The target is a universal stress protein from Desulfitobacteriaceae; the sequence shown may be one domain of it.

Target sequence: MFKKILVATDASEYSRRALQTALNLAQKFQAEIVLLFVAYTPEAYWGYNSAYSIQITREEIEERGWLTLGAALEGIDIKNIPLKKKMIQGHPSSVILEEIANENIDLVVMGSHGYGPIAGAVLGSVSQRVLRKATCPVLIVK

Starting binder, a minibinder of 85 residues: GKERFYLVLKNKKILERLMNKMKELGVIAKIVPSPDGKSYHLILEVEEEKVEEVLKLILEFYAFIKEESEDDDEDFSLKIIIGEN

A model of the two together, with the target as the first chain:
Amino acid sequence: MFKKILVATDASEYSRRALQTALNLAQKFQAEIVLLFVAYTPEAYWGYNSAYSIQITREEIEERGWLTLGAALEGIDIKNIPLKKKMIQGHPSSVILEEIANENIDLVVMGSHGYGPIAGAVLGSVSQRVLRKATCPVLIVK
Amino acid sequence: GKERFYLVLKNKKILERLMNKMKELGVIAKIVPSPDGKSYHLILEVEEEKVEEVLKLILEFYAFIKEESEDDDEDFSLKIIIGEN
Repeated sequence: MFKKILVATDASEYSRRALQTALNLAQKFQAEIVLLFVAYTPEAYWGYNSAYSIQITREEIEERGWLTLGAALEGIDIKNIPLKKKMIQGHPSSVILEEIANENIDLVVMGSHGYGPIAGAVLGSVSQRVLRKATCPVLIVK
Repeated sequence: GKERFYLVLKNKKILERLMNKMKELGVIAKIVPSPDGKSYHLILEVEEEKVEEVLKLILEFYAFIKEESEDDDEDFSLKIIIGEN
């Protein structure tokens, strides 16, 4: 049955509701959680998209990532659920899809929006690609 | 209040089995074709206090059906969306 749940988070209200739902499921299935933040900085890739752009070091990206994971958990009671935090740099949907295999994920849980707003869509581009390509069930919490 | 579930599978018969189980539990349920006509949506209206239990039952049902089929060519990509009405 479902024993390992991936929660993708950016500490937004959407992803925090998704995390709470995943914790409730993990309690019922006696599952563990992998809480994943994907650090995606396309501006660092292009280098010139901002007139005031500051080069973000790897250390600063990691610090922000761990702060984001901390914020995602702030005020949330994880009870006795085993929970592993991961921060990975990359394209969010690609990293999430790779982690399904890497961590033997049985269920992906994520918010409908996160990693930036997307006009005119109920689902963000990250969640849409994960829904389309995931090899396990995907739960979207709006 | 109530929460709306959208469940997506290509196999309509599996959704019909799930719909029937939900109706036995008193959950309002209907199946509609997807907008692109390539799949089906099972729409549930679930009271907020029952959301977690209904979600658990859906996932247990999926695991049972997947084990029951054991057909290597049937990939059941279950998609569940829970949101505001």

Every structure and every binding effect described here is computed, not measured at the bench.

## Mutant 1: L78Y + I80V

Both substitutions fall on the binder's strand 4. Leu78 packs on the target's Pro137 and pairs backbone to backbone with its Val138. Ile80 pairs in the same way with the target's Val138 and Ile140, and its side chain rests on Leu139.

The predicted binding call for L78Y + I80V against the target is a large loss. The model finds no reliable placement for this mutant, so there are no new contacts to read. Valine differs from isoleucine only slightly in size, so the larger, more polar Tyr78 is the likelier culprit, though the pair does not isolate it. The working design is unchanged.

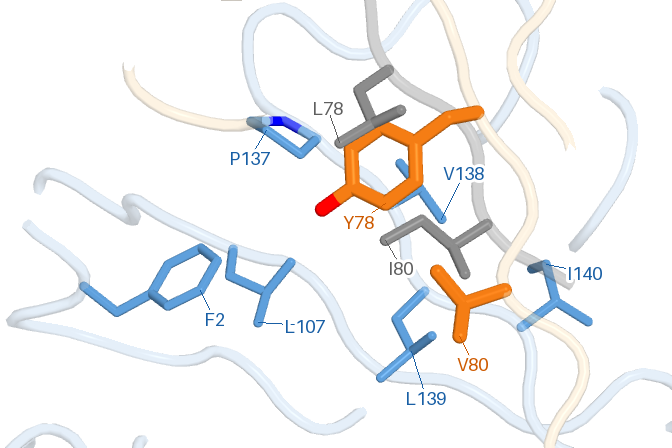
L78Y and I80V, with the old side chains in gray, the new ones in orange and target residues including Pro137, Val138, Leu139 and Ile140 in blue. Here and below, any dashes link polar atoms that lie close in one sampled model; the description keeps to bonds found in a majority of the models.

## Mutant 2: L59E + I82L

Leu59, on the binder's helix 2, sits among four nonpolar target residues: Phe2, Leu25, Phe29 and Leu107. Ile82, on strand 4, packs on the target's Leu139 and pairs through its backbone with Ile140 and Lys142.

For L59E + I82L, predicted binding to the target is much lower. Again the binder cannot be placed with confidence. A negative charge at position 59 would have to enter a wholly nonpolar environment, which probably weighs more than exchanging one aliphatic residue for another at 82. The starting binder remains the reference.

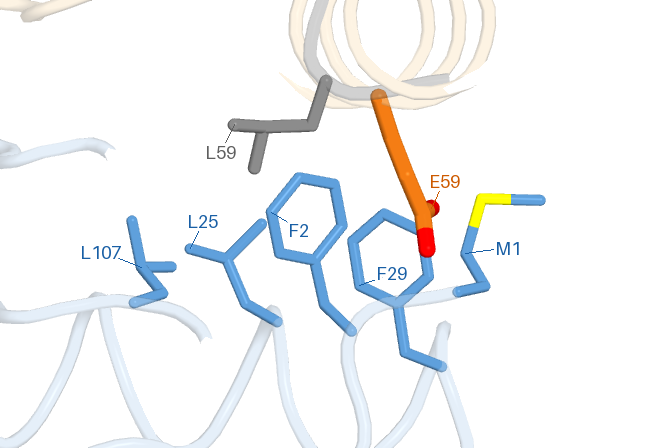
L59E laid onto the earlier design's pose, near the target's Met1, Phe2, Leu25, Phe29 and Leu107.

## Mutant 3: E60R + I82E

Glu60, on helix 2 of the binder, packs on the target's Met1 and Phe29. Ile82 is the strand residue seen in the previous mutant, lying over the target's Leu139 with backbone hydrogen bonds to Ile140 and Lys142.

Relative to the working design, E60R + I82E is predicted to make a far poorer binder of the target. No dependable pose emerges. One plausible reason is that Glu82 brings a charge to the nonpolar surface of Leu139; the contribution of the charge reversal at 60 cannot be separated from it. Neither substitution is kept.

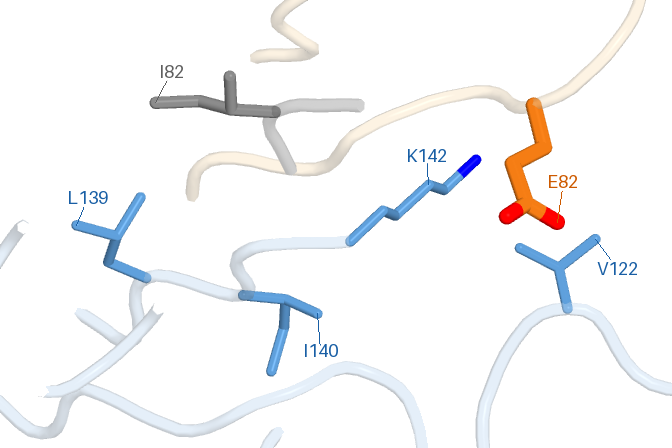
I82E laid onto the earlier design's pose, with the target's Val122, Leu139, Ile140 and Lys142.

## Mutant 4: E52Q + I80L

Glu52, on the binder's helix 2, packs on the target's Asn24 and hydrogen-bonds to it. Ile80 holds the centre of strand 4, paired with the target's Val138 and Ile140 and packed on Leu139.

The predicted binding call for E52Q + I80L against the target is a loss. Gln52 still packs on Asn24 but no longer hydrogen-bonds to it. Leu80 keeps all the contacts of isoleucine, and the neighbouring Ile82 gains packing on the target's Val141. The lost hydrogen bond may contribute, since Gln52 gains nothing in exchange, but the contacts do not settle the matter. The starting binder is still the one to beat.

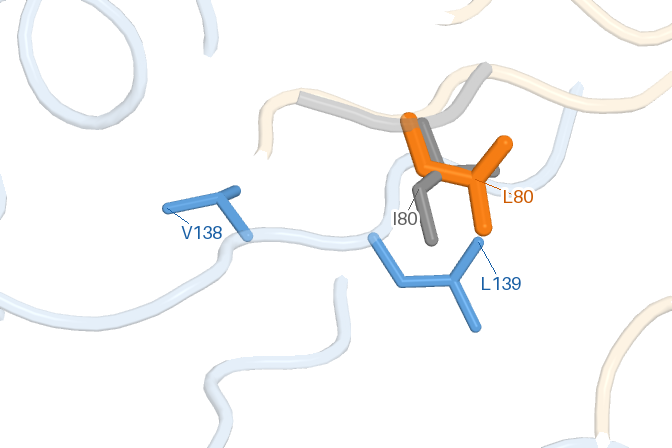
I80L beside the target's Val138 and Leu139.

## Mutant 5: E52L + K79R

Glu52 is again the helix residue that packs on and hydrogen-bonds to the target's Asn24. Lys79, on strand 4, packs on the target's Leu131.

For E52L + K79R, predicted binding to the target is higher. Leu52 now packs on the target's Asn24, Leu25 and Lys28. The side chain of Arg79 hydrogen-bonds to the backbone of the target's Leu131, Ala134 and Cys136, and packs on Leu131, Ala134 and Val138. Glu60 loses its packing on Met1. Both new side chains touch more of the target than the old ones, which probably underlies the gain, but their shares cannot be divided. Both substitutions enter the working design.

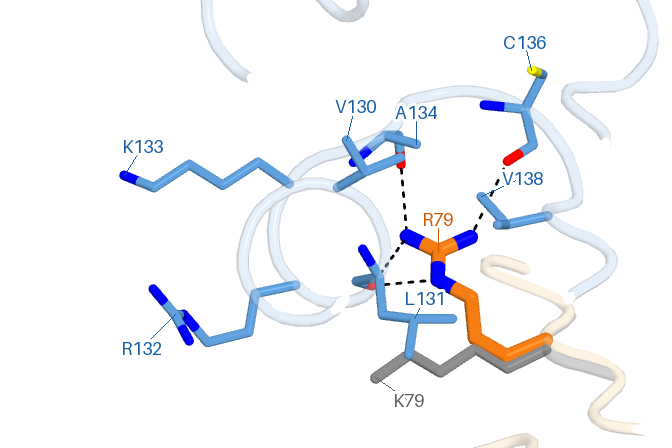
K79R among target residues including Leu131, Ala134, Cys136 and Val138.

## Mutant 6: L55M + R79W

Leu55, on helix 2 of the binder, packs on the target's Leu25 and Leu139. Arg79 has the hydrogen bonds and packing just described.

Relative to the working design, L55M + R79W is predicted to make a poorer binder of the target. Met55 keeps both contacts and adds the target's Thr21. Trp79 packs on Leu123 and Leu131 but has none of arginine's hydrogen bonds. Nearby, Leu59 gains Pro137 and Ala63 gains Met1 and Phe2, while Tyr62 loses Phe2. With contacts both won and lost, the interface gives no clear reason for the decline. Leu55 and Arg79 stay.

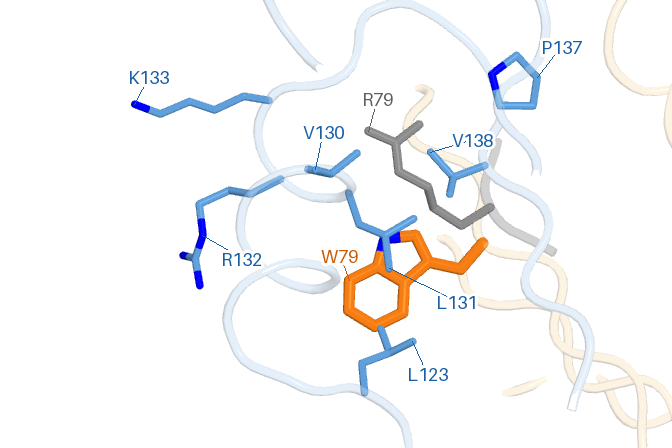
R79W with target residues including Leu123, Leu131, Pro137 and Val138.

## Mutant 7: L59K + I80W

Leu59 occupies its nonpolar site against the target's Phe2, Leu25, Phe29 and Leu107. Ile80 packs on the target's Leu139 while its backbone pairs with Val138 and Ile140.

The predicted binding call for L59K + I80W against the target is a large loss. The model offers no trustworthy arrangement of the complex. Lysine would bring a positive charge among nonpolar side chains, a likely penalty, while tryptophan is far bulkier than the isoleucine it replaces; either could be responsible. The working design goes on without them.

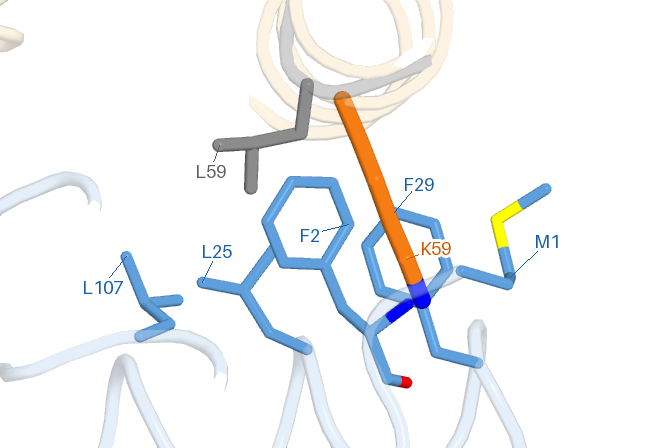
L59K laid onto the earlier design's pose, near the target's Met1, Phe2, Leu25, Phe29 and Leu107.

## Mutant 8: L55H + L59F

Two leucines of the binder's helix 2 change together. Leu55 packs on the target's Leu25 and Leu139; Leu59 packs on Phe2, Leu25, Phe29 and Leu107.

For L55H + L59F, predicted binding to the target is much lower. The pose is too uncertain to assign contacts. Histidine is more polar than leucine and suits the aliphatic pair Leu25 and Leu139 less well, which may be part of the problem; the bulk of Phe59 may be another. Both leucines are retained.

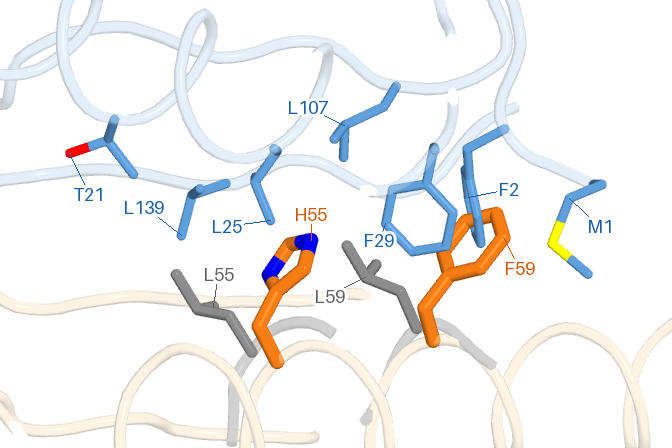
L55H and L59F laid onto the earlier design's pose, with target residues including Phe2, Leu25, Phe29, Leu107 and Leu139.

## Mutant 9: S77N + I82V

Ser77 lies in a loop of the binder and has no lasting contact with the target. Ile82 packs on the target's Leu139 and forms backbone hydrogen bonds with Ile140 and Lys142.

Relative to the working design, S77N + I82V is predicted to make an equivalent binder of the target. Asn77 also makes no lasting contact. Val82 keeps both backbone partners but gives up the packing on Leu139. The likely reading is that this position can spare a little nonpolar bulk while its backbone pairing persists. With no advantage gained, the working design is left as it was.

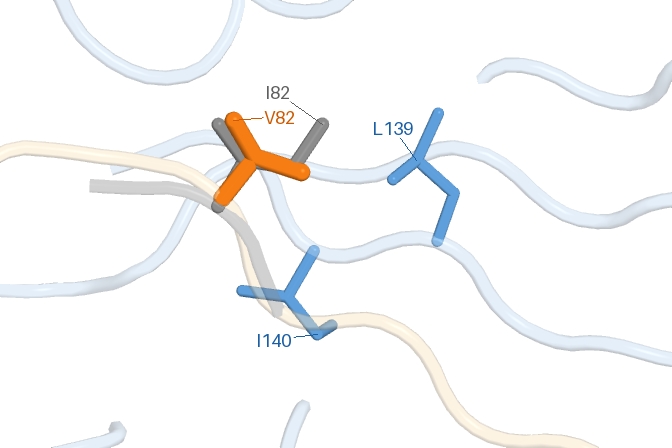
I82V beside the target's Leu139 and Ile140.

## Mutant 10: L78V + R79L

Leu78 packs on the target's Pro137 and pairs with the backbone of Val138. Next to it, Arg79 reaches the backbone of the target's Leu131, Ala134 and Cys136 through side-chain hydrogen bonds and packs on Leu131, Ala134 and Val138.

The predicted binding call for L78V + R79L against the target is a large loss. Val78 keeps the backbone pairing but no longer packs on Pro137. Leu79 packs on Leu131 and Ile140, without any of the hydrogen bonds. Leu59 gains Pro137 and Ala63 gains Phe2, whereas Leu52 loses Leu25. The smaller Val78 and the nonpolar Leu79 each give something up, and both may matter. The substitutions are dropped.

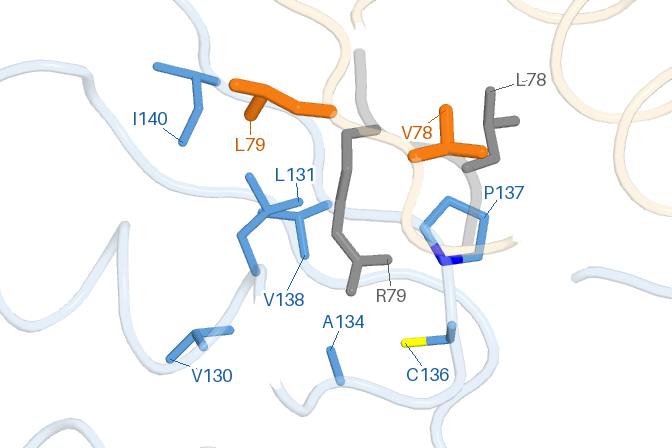
L78V and R79L with target residues including Leu131, Ala134, Cys136, Pro137 and Val138.

## Mutant 11: I81T + G83Y

Ile81, on strand 4 of the binder, packs on the target's Ile140 and Lys142. Gly83, in the loop that follows, only grazes Lys142.

For I81T + G83Y, predicted binding to the target is much lower. Thr81 touches the same two residues as before, and Tyr83 packs on Lys142. At a distance from both, Arg79 loses its hydrogen bonds to the backbone of Ala134 and Cys136 and its packing on Ala134. Those losses fit the decline, but the contacts do not show which substitution brings them about. Ile81 and Gly83 remain in place.

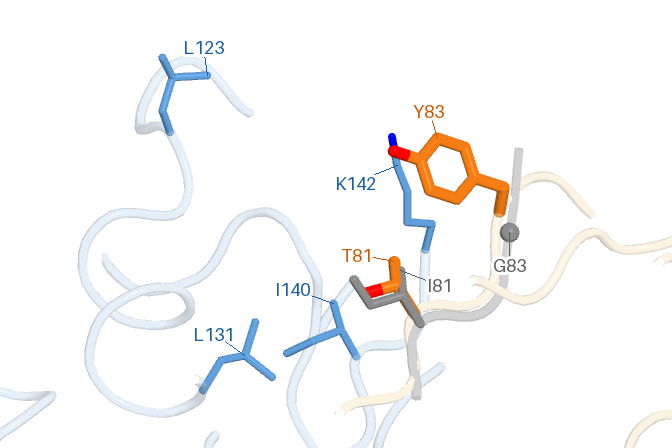
I81T and G83Y with the target's Leu123, Leu131, Ile140 and Lys142.

## Mutant 12: E60Q + L78V

Glu60 now packs only on the target's Phe29. Leu78 covers Pro137 and pairs with the backbone of Val138.

Relative to the working design, E60Q + L78V is predicted to make a far poorer binder of the target. Gln60 makes only marginal contact with Phe2 and Phe29. Val78 keeps its backbone pairing but not its packing on Pro137, and Arg79 once more loses its links to Ala134 and Cys136. Valine's smaller side chain plausibly leaves Pro137 less well covered, though Gln60 may share the blame. The working design does not change.

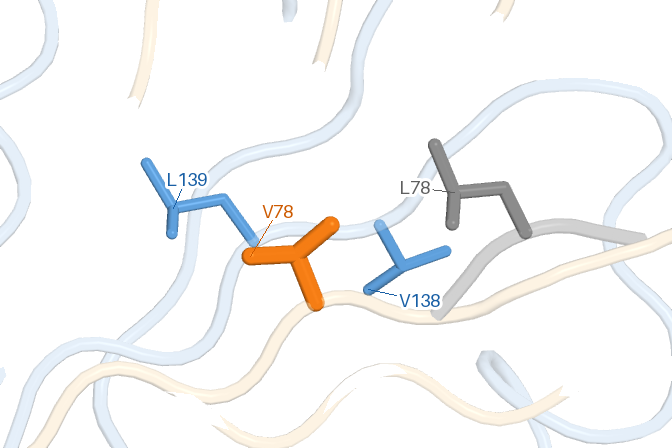
L78V, with the old binder laid onto the new pose, beside the target's Val138 and Leu139.

## Mutant 13: L52F + L59M

Leu52, on the binder's helix 2, packs on the target's Asn24, Leu25 and Lys28. Leu59, two turns further along, packs on Phe2, Leu25, Phe29 and Leu107.

The predicted binding call for L52F + L59M against the target is a large loss. The modelled complex is not secure enough to yield contacts. Both newcomers are nonpolar, so polarity does not explain the result; a mismatch in size or shape is possible but unproven. Both leucines are kept.

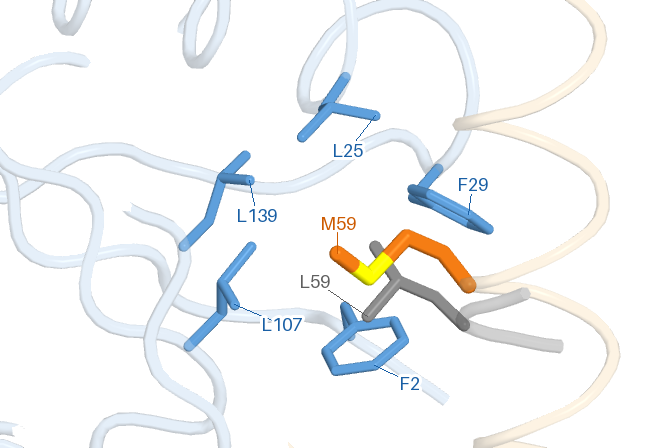
L59M near the target's Phe2, Leu25, Phe29, Leu107 and Leu139.

## Mutant 14: L59M + E60R

Leu59 is again replaced, this time with its neighbour Glu60, which packs on the target's Phe29. Leu59 itself touches Phe2, Leu25, Phe29 and Leu107.

For L59M + E60R, predicted binding to the target is much lower. No confident placement is available to show what the new side chains do. The reversed charge at 60 may be unwelcome, but methionine at 59 is an equally open suspect. The working design holds.

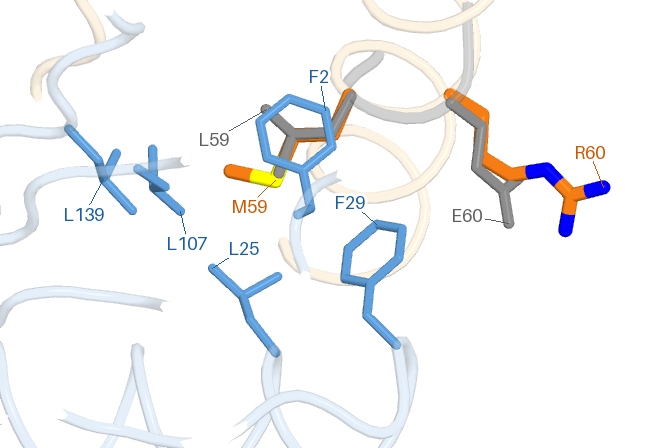
L59M and E60R with the target's Phe2, Leu25, Phe29, Leu107 and Leu139.

## Mutant 15: L52F + L59F

Two leucines of helix 2 become phenylalanines. Leu52 packs on the target's Asn24, Leu25 and Lys28, and Leu59 on Phe2, Leu25, Phe29 and Leu107.

Relative to the working design, L52F + L59F is predicted to make a far poorer binder of the target. Phe52 packs on Thr21, Asn24 and Lys28; Phe59 keeps Phe2, Phe29 and Leu107. Neither touches Leu25 any longer, Glu60 loses Phe29, and Arg79 loses its packing on Ala134. The larger aromatic rings probably fit less well where leucines sat, without either being singled out. The leucines stay.

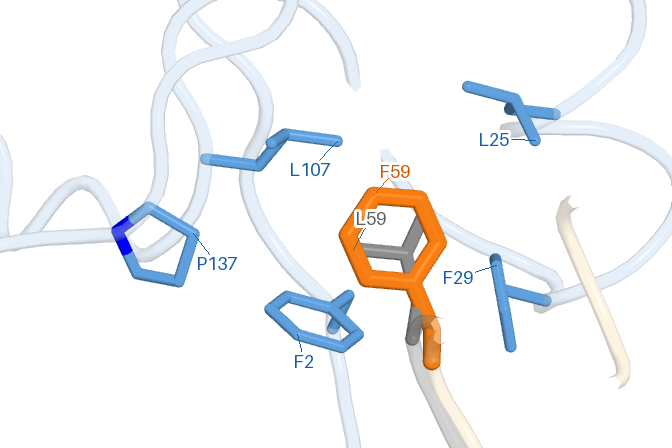
L59F near the target's Phe2, Leu25, Phe29, Leu107 and Pro137.

## Mutant 16: Y62W + R79Y

Tyr62, on the binder's helix 2, packs on the target's Phe2 and Pro137. Arg79, on strand 4, hydrogen-bonds to the backbone of Leu131, Ala134 and Cys136 and packs on Leu131, Ala134 and Val138.

The predicted binding call for Y62W + R79Y against the target is a gain. Trp62 packs on the same two residues as tyrosine. Tyr79 packs on Leu131 and Val138 but gives up arginine's hydrogen bonds. Leu59 exchanges Leu25 for Pro137, and Ala63 gains Met1 and Phe2. Added nonpolar packing around Phe2 and Pro137 may outweigh the lost hydrogen bonds, though neither substitution can claim the credit alone. Both are carried forward.

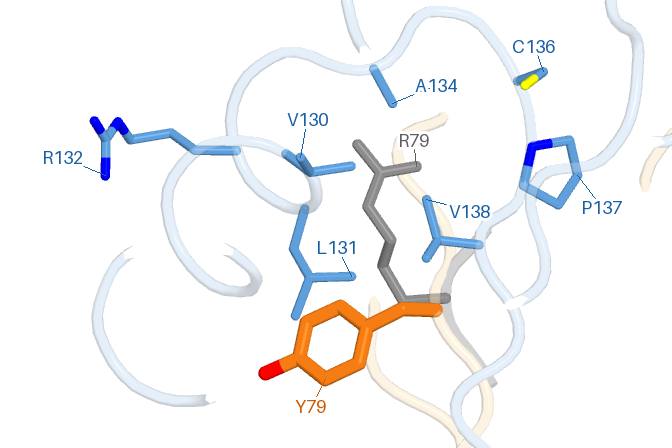
R79Y with target residues including Leu131, Ala134, Cys136, Pro137 and Val138.

## Mutant 17: K56E + I81A

Lys56, on helix 2 of the binder, packs on the target's Lys28 and Phe29. Ile81, on strand 4, packs on Ile140 and Lys142.

For K56E + I81A, predicted binding to the target is lower. Glu56 keeps both contacts, but the binder's Glu53 loses its salt bridge with Lys28. Ala81 scarcely reaches Ile140, and Tyr79 no longer packs on Val138. Glu60 regains Met1. Alanine's small side chain offers little packing surface, a probable part of the cost, alongside the lost salt bridge. Lys56 and Ile81 are kept.

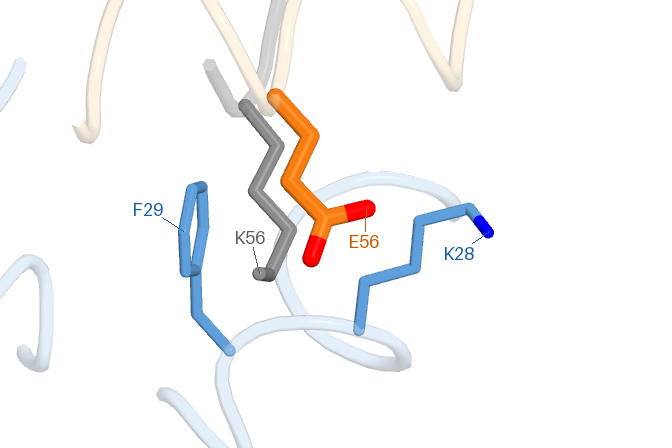
K56E beside the target's Lys28 and Phe29.

## Mutant 18: K23R + I82V

Lys23, on the binder's helix 1, has no lasting contact with the target. Ile82 packs on the target's Leu139 and Val141 and pairs through its backbone with Ile140 and Lys142.

Relative to the working design, K23R + I82V is predicted to make an equivalent binder of the target. Arg23 makes no lasting contact either. Val82 keeps its backbone hydrogen bonds but loses the packing on both Leu139 and Val141. As before, the retained pairing probably makes the smaller side chain tolerable. The working design is not replaced.

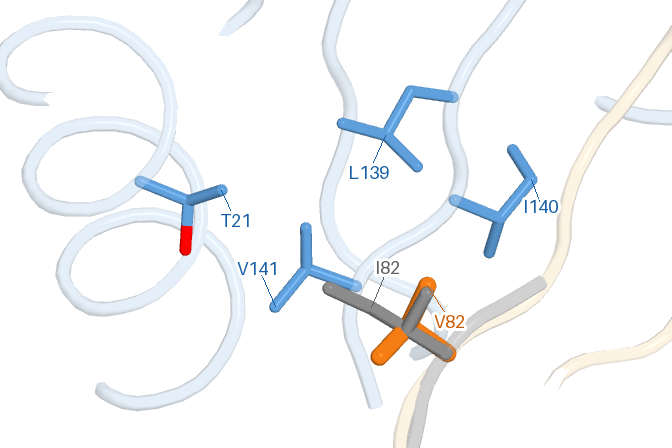
I82V with the target's Thr21, Leu139, Ile140 and Val141.

## The overall best design

The best design is the starting binder with E52L, Y62W and position 79 changed from lysine, by way of arginine, to tyrosine. Its predicted binding is far better than that of the start.

Final binder: GKERFYLVLKNKKILERLMNKMKELGVIAKIVPSPDGKSYHLILEVEEEKVLEVLKLILEFWAFIKEESEDDDEDFSLYIIIGEN

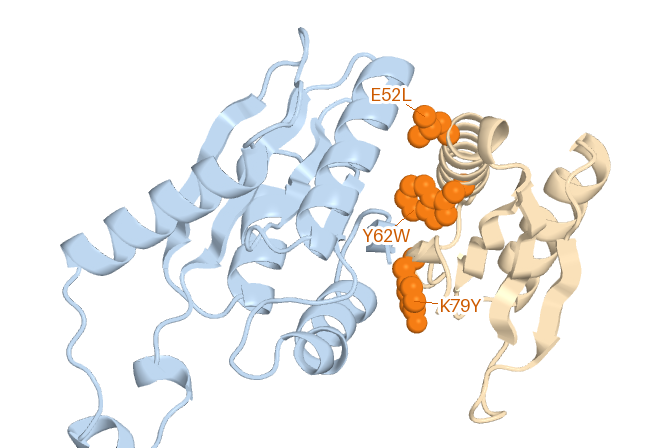
The whole final complex, with the target in pale blue, the binder in pale orange and the side chains that differ from the start as orange spheres.

## What this target wants from a binder

The predictions favor a nonpolar face on helix 2 beside a strand that pairs with the target's edge at Val138, Ile140 and Lys142. Leu59 is the most sensitive helix position: every mutant replacing it, whether with a charged residue, methionine or phenylalanine, is predicted to be much weaker, although a second substitution is always present. Leucine is also the safest choice at 55. At 52, leucine belongs to a gain, while phenylalanine appears only in losses shared with changes at 59.

Tryptophan at 62 suits the surface of Phe2 and Pro137 and belongs to a predicted gain. Glu60 is best left alone, since arginine and glutamine there appear only in much weaker pairs. Lys56 is also worth keeping, as is the salt bridge between the binder's Glu53 and the target's Lys28.

On the strand, Leu78 should keep covering Pro137; both mutants with valine there fall far, as does the one with tyrosine. Position 79 accepts arginine or, better in its tested combination, tyrosine, whereas tryptophan and leucine appear in losses. Isoleucine remains the choice at 80 and 81. Position 82 is more forgiving: valine is twice predicted to be neutral, but glutamate there is part of a large loss. Above all, the predictions advise against placing charge in the nonpolar contacts of 59 and 82, and against trading away side chains that already fit.